# Substitutions at the interface of a minibinder and lachrymatory-factor synthase

The starting design was a 73-residue minibinder whose two helices lay against lachrymatory-factor synthase from fabids. All structures and effects on binding described here came from computed models of the complex, and none was measured.

Target sequence, possibly a single domain of the protein: MGHLVSLEWSGTSPPQQQLHLPTAQEVWPLVEDFCNLHKWLPTIDTCYQVDGTLGQPGMVRYVATTTTTSSNGNEETMIKWAKEKLLMIDPIKRCLSYEVTDNNIGMKSYVGKSTVTPINDDGKNGCKIEWSFVCDPIEGLRFEDFLSYIETALQSMAKKMEDALLSTG

Starting design: GDSLSNLRWLYRLLKRMLEDALEDLARDGGRDRRDRRDRRDRRERRLRALMRVFRRLEARMEEAMEEAMEERR

A model of the two together, with the target as the first chain:
Amino acid sequence: MGHLVSLEWSGTSPPQQQLHLPTAQEVWPLVEDFCNLHKWLPTIDTCYQVDGTLGQPGMVRYVATTTTTSSNGNEETMIKWAKEKLLMIDPIKRCLSYEVTDNNIGMKSYVGKSTVTPINDDGKNGCKIEWSFVCDPIEGLRFEDFLSYIETALQSMAKKMEDALLSTG
Amino acid sequence: GDSLSNLRWLYRLLKRMLEDALEDLARDGGRDRRDRRDRRDRRERRLRALMRVFRRLEARMEEAMEEAMEERR
Repeated sequence: MGHLVSLEWSGTSPPQQQLHLPTAQEVWPLVEDFCNLHKWLPTIDTCYQVDGTLGQPGMVRYVATTTTTSSNGNEETMIKWAKEKLLMIDPIKRCLSYEVTDNNIGMKSYVGKSTVTPINDDGKNGCKIEWSFVCDPIEGLRFEDFLSYIETALQSMAKKMEDALLSTG
Repeated sequence: GDSLSNLRWLYRLLKRMLEDALEDLARDGGRDRRDRRDRRDRRERRLRALMRVFRRLEARMEEAMEEAMEERR
């Protein structure tokens, strides 16, 4: 008798980064700019278009992070990269989804979604950004470790976007 | 092994985020306090959250290394 174990990671980052200022109208263009992710995430060194038509489903971005460590007096460079294909983009609902089509991180069926929604709570006028994802487990990681990374990355992105929008005033 | 490589990678990503958060907080310290107080408080909360996650991942990495050594015996 065999066991069929099908494991799938899924989750939505908490909407912890509610942007009281600026508005969803101001934030969405930054999120929508698919090939400039590196501006908003300190963990992304490189991001550029490698296929498809800019702004349209089917567009593919390359994202990469390079780290260097010392080992016995030698510097070792590690580059982890992914190619991500835009699956859907809806500027009215302010959401987009994408999938990883190739990578050297070990991701096997990663689909991500990013959504920006307005907030009118307690007289506050801002927005929230949410990331959700579905993927197979990544070897060596626990779900909570990966989810924690996604949560902190979103917090970092939201903060950098807020700073950029306020400084252009 | 291979599983440790991915955990190490995630640790390095979190470390980079933490370093960025510390630099960001330092840059903000010399500006008009009134208009930035809520943003500074959010940055400090973000930093504390990052530290918590980073230490948890550190412990996980130490545990994984001990498990790998025990499996070789």

Binder helix 1 laid L7, L10, L13, L14 and M17 across a largely uncharged patch formed by target T43, T65, L141, Y149, T152 and A153. Alongside, binder W9 lay against target M78 and K80, while binder R16 and D20 formed salt bridges with target D45 and K160, respectively. Helix 2 ran along a target helix, with charged contacts at target R142 at one end and around target K159, E162 and D163 at the other.

Each mutant was made from and compared with the best design at that point, called the parent.

## The connecting loop and helix 2

The substitution E44R reversed the charge of a helix 2 residue that had no stable contact with the target. Predicted binding was essentially unchanged, and the parent was kept. The arginine did not engage the target either, which probably explains why its charge mattered little.

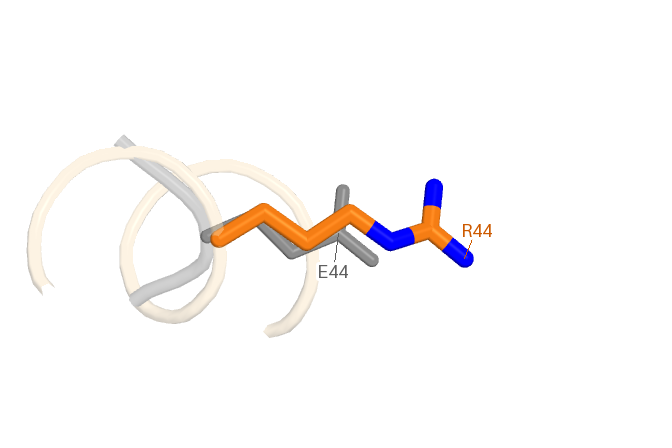
Close-up of E44R, with the old side chain in gray and the new in orange; target residues, blue in close-ups, are too distant to appear here. Throughout, dashed lines are the polar contacts of just the one model drawn; some don't hold up in repeat predictions, and the text doesn't count them.

D38E lengthened an acidic side chain of helix 2 that also lacked a steady partner. This mutant was about level with the parent in the prediction and was set aside. The glutamate kept the charge and found no lasting contact.

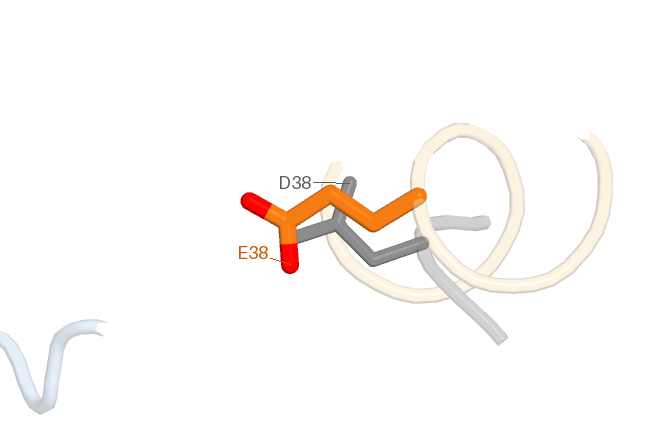
The D38E site, with no target residue near enough to draw.

In the loop, D32G removed a side chain that made no consistent target contact. By the model, binding was about as likely as before, so D32 stayed. Glycine likewise had no partner, and any added flexibility seemed to have little effect.

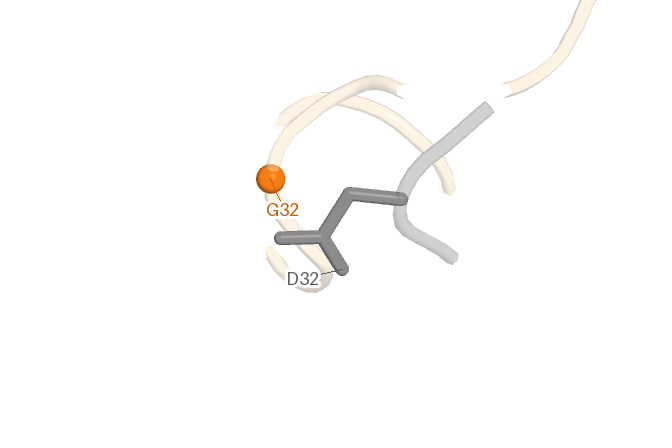
D32G, with the old binder overlaid on the new pose and no target residue in range.

R43A/R60E changed two arginines of helix 2. Binder R43 had formed a salt bridge with target D163 but pressed against the positive target K159, and binder R60 had lain against target R142. Predicted binding was improved, and the double mutant became the parent.

A43 made no stable contact, while E60 formed a salt bridge with target R142, taking over from binder E63, although it sat near the acidic target D145. Relief of two repulsions between positive charges is a plausible reason for the gain, but neither substitution was tested alone.

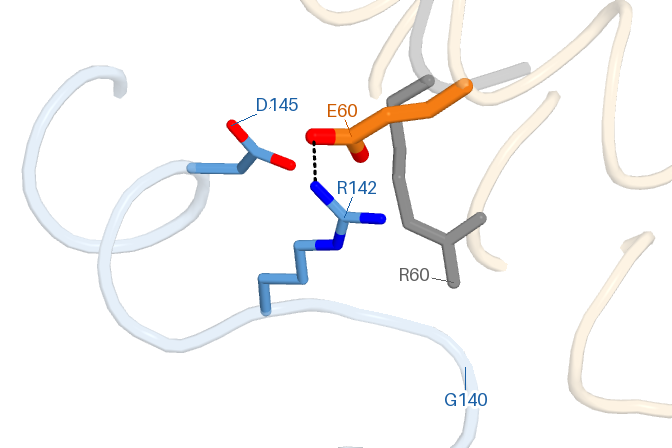
R60E beside target G140, R142 and D145.

## The central patch and its borders

L14R placed a charge on helix 1, where leucine only grazed target Y149 and T152 in this parent. The mutant came out behind in the prediction and was dropped. The arginine lay against target S148 and Y149 and hydrogen-bonded to S148 and the backbone of D145. These bonds may not have repaid the cost of partly removing a charged group from water.

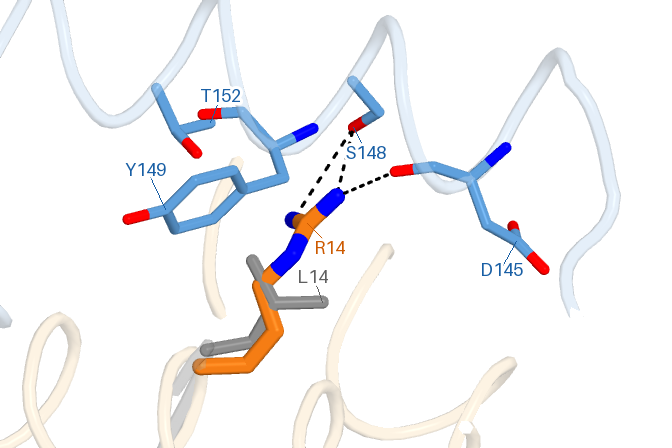
L14R among target D145, S148, Y149 and T152.

M17L altered a helix 1 residue that touched target T43, Y149, T152, A153 and S156. The model rated this mutant more likely to bind, and it was carried forward. Leucine kept all of those neighbors except S156 and added target P42, while binder D20 gained a hydrogen bond to target S156. A branched, less flexible hydrophobic side chain probably fitted this site better than methionine.

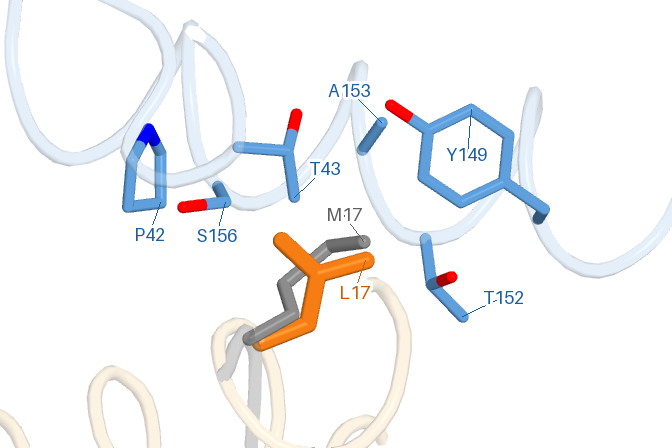
M17L with target P42, T43, Y149, T152, A153 and S156.

One turn away, L13E replaced a leucine that sat against target T43, T65 and Y149. Predicted binding was greatly reduced, and L13 was retained. The mutant could not be placed reliably on the target, so its contacts are unknown. Burying a carboxylate among these uncharged residues would probably be costly.

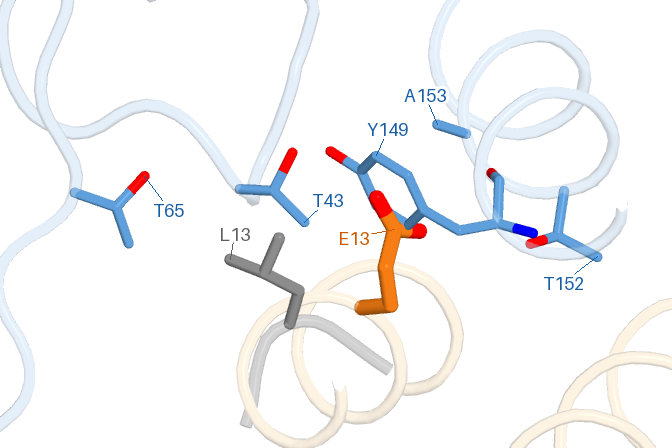
L13E overlaid on the parent's pose, with target T43, T65, Y149, T152 and A153.

On helix 2, R46Y replaced an arginine that contacted target Q155 and S156 and hydrogen-bonded to the Q155 backbone. The mutant came out ahead in the prediction and became the parent. Tyrosine lay across target T152, Q155 and S156 and hydrogen-bonded to the S156 backbone, and binder L14 now also rested on target T152. The ring may have extended the packed area while its hydroxyl preserved a polar anchor.

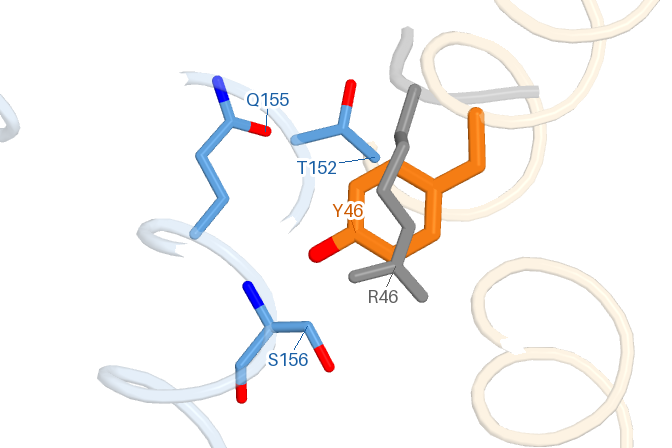
R46Y with target T152, Q155 and S156, the old binder overlaid on the new pose.

A21M enlarged a helix 1 residue that had no steady target contact. By the model, the mutant was far less likely to bind, and it was discarded. No reliable pose emerged, so contacts do not explain the loss. One possibility is that methionine crowded the binder's own helices and disturbed their arrangement.

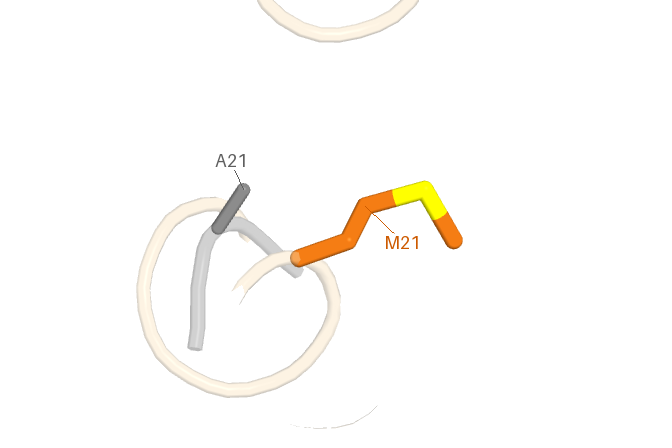
A21M overlaid on the parent's pose, with no target residue close enough to show.

L14R/E60R introduced an arginine on each helix. In this parent, L14 contacted target Y149 and T152, whereas E60 no longer had a stable partner. Predicted binding was sharply reduced, and neither substitution was kept.

R14 again hydrogen-bonded to target S148 and the D145 backbone, and R60 returned to the like-charged target R142. Salt bridges from binder R31 and D35 to target D163 and K159 were also lost. Repulsion at position 60 may have added to the penalty seen earlier for L14R, but the parents differed, so the shares cannot be separated.

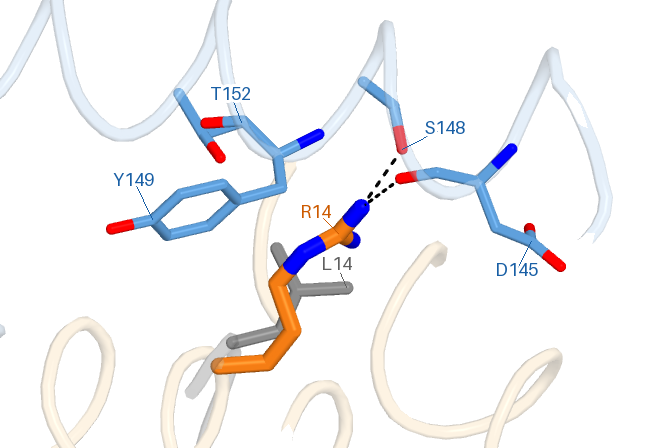
L14R in the double mutant, with target D145, S148, Y149 and T152.

## The edges of the interface

R34Y changed a residue early in helix 2 that only brushed target T12. The prediction showed no real difference, and the parent stood. Tyrosine made no lasting contact, suggesting that a ring here had no surface to settle on.

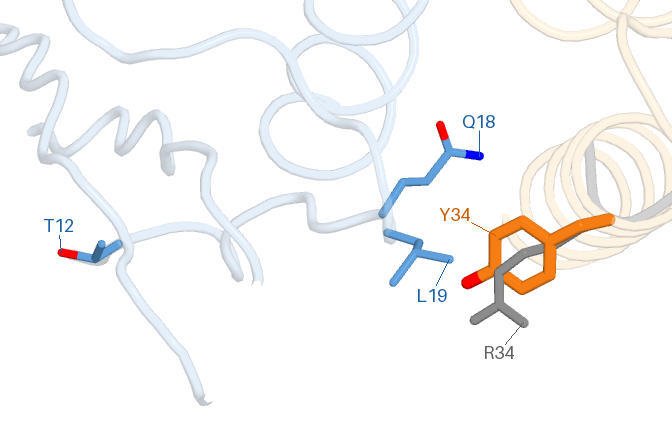
R34Y near target T12, Q18 and L19.

R12K exchanged one basic residue for another on helix 1, where arginine rested on target T67. Predicted binding was about the same, and the substitution was not adopted. Lysine kept that contact and added a hydrogen bond to the target T68 backbone. Such a bond at the edge probably gained little over bonding to water.

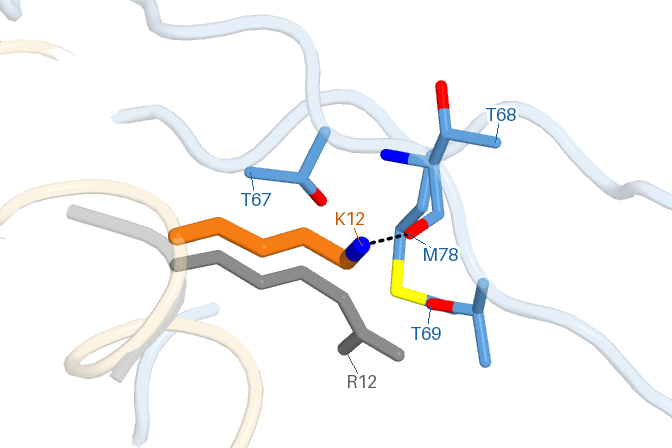
R12K with target T67, T68, T69 and M78.

At the binder's N-terminus, G1N added a side chain where glycine had made only glancing contact with target E139. The mutant was neither more nor less likely to bind, by the model, and G1 remained. Asparagine found no steady partner, as might be expected at a mobile chain end.

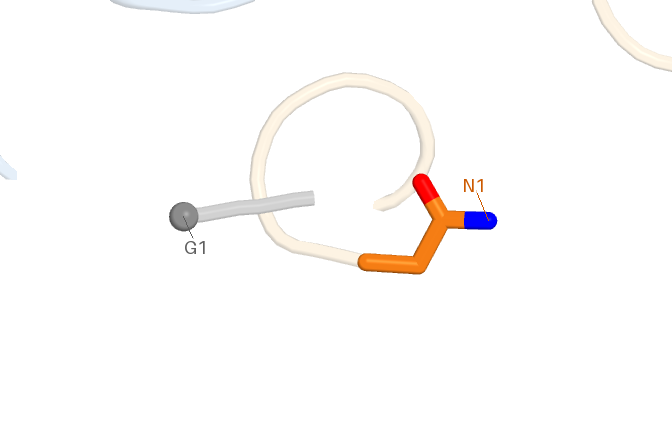
G1N, with the old binder overlaid on the new pose and no target residue nearby.

R34H revisited the arginine that lightly touched target T12. It left predicted binding effectively unchanged and was not carried forward. Histidine, like tyrosine, made no stable contact, so this position appeared to contribute little.

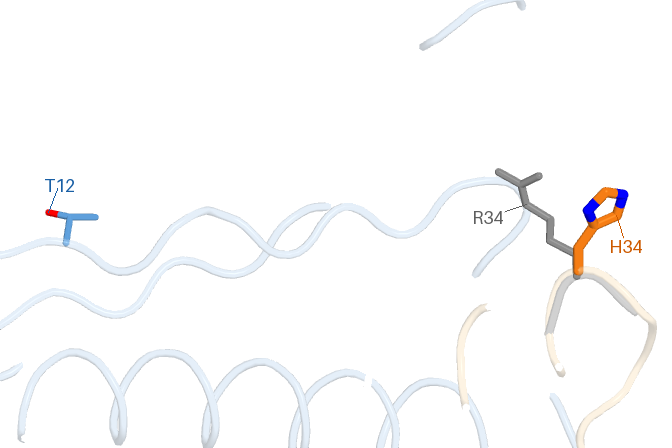
R34H near target T12.

## Helix 2 opposite target T152

Y46E put an acid in place of the tyrosine that covered target T152, Q155 and S156 and bonded to the S156 backbone. The mutant fell far behind in the prediction, and Y46 was kept. Glutamate touched only target Q155 and made no such bond, and binder L14 lost its packing against target T152. Across tyrosine, arginine and glutamate, predicted binding declined as coverage of this surface shrank, which suggests that the coverage mattered.

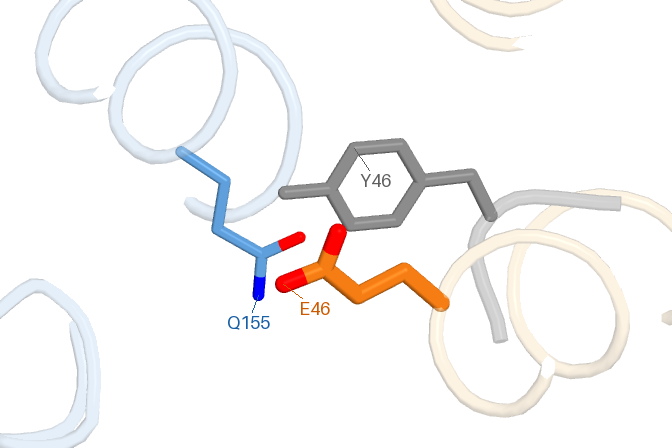
Y46E with target Q155, the old binder overlaid on the new pose.

A49V added bulk where alanine just reached target S148 and T152. Predicted binding stayed about level, leaving the parent in place. Valine only skimmed target T152, so its extra carbons apparently added little useful packing.

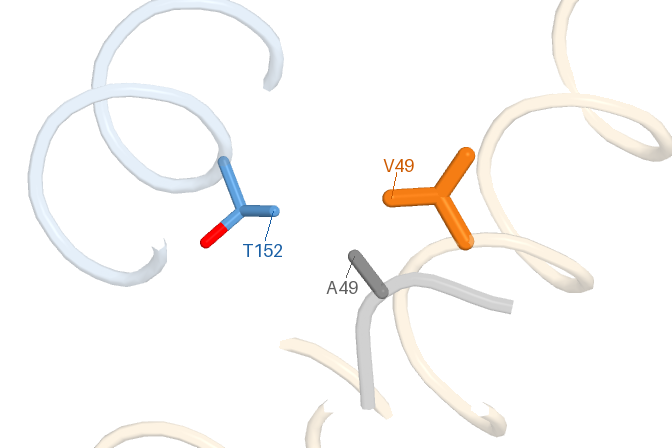
A49V with target T152, the old binder overlaid on the new pose.

## The interface as a whole

The best design was M17L/R43A/R46Y/R60E. It came out far ahead of the starting design in the prediction, and its interface was modelled with confidence.

Final design: GDSLSNLRWLYRLLKRLLEDALEDLARDGGRDRRDRRDRRDRAERYLRALMRVFRRLEAEMEEAMEEAMEERR

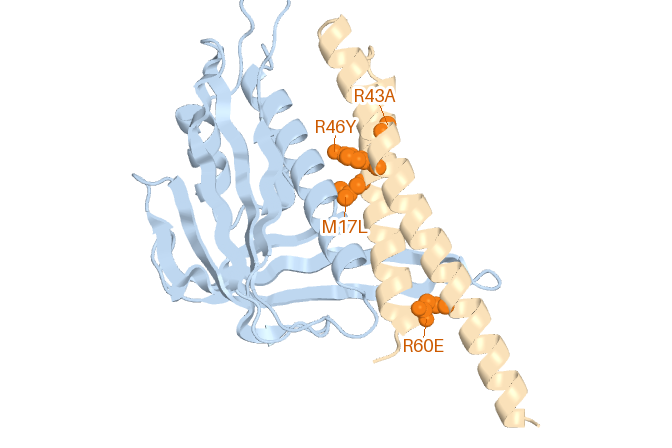
The final complex, with the target in pale blue, the binder in pale orange and the side chains that differ from the start as orange spheres.

The predictions favored a hydrophobic face on binder helix 1 over the patch around target Y149. Leucine was preferred to the charged residues tried at positions 13 and 14, and to methionine at 17. On helix 2, they favored tyrosine at 46, covering target T152, Q155 and S156 and bonding to the backbone. Binder L7, W9 and L10 supplied further packing, and R16 and D20 paired with target D45 and K160, although these positions were not varied.

Around this center, the predictions favored alanine at 43 together with glutamate at 60 over arginines facing target K159 and R142. They were largely indifferent to the substitutions tried at binder positions 1, 12, 32, 34, 38, 44 and 49. They disfavored charge in the central patch, even when it brought new hydrogen bonds, as well as glutamate at 46 and methionine in place of the small A21, despite that alanine's lack of steady contact with the target.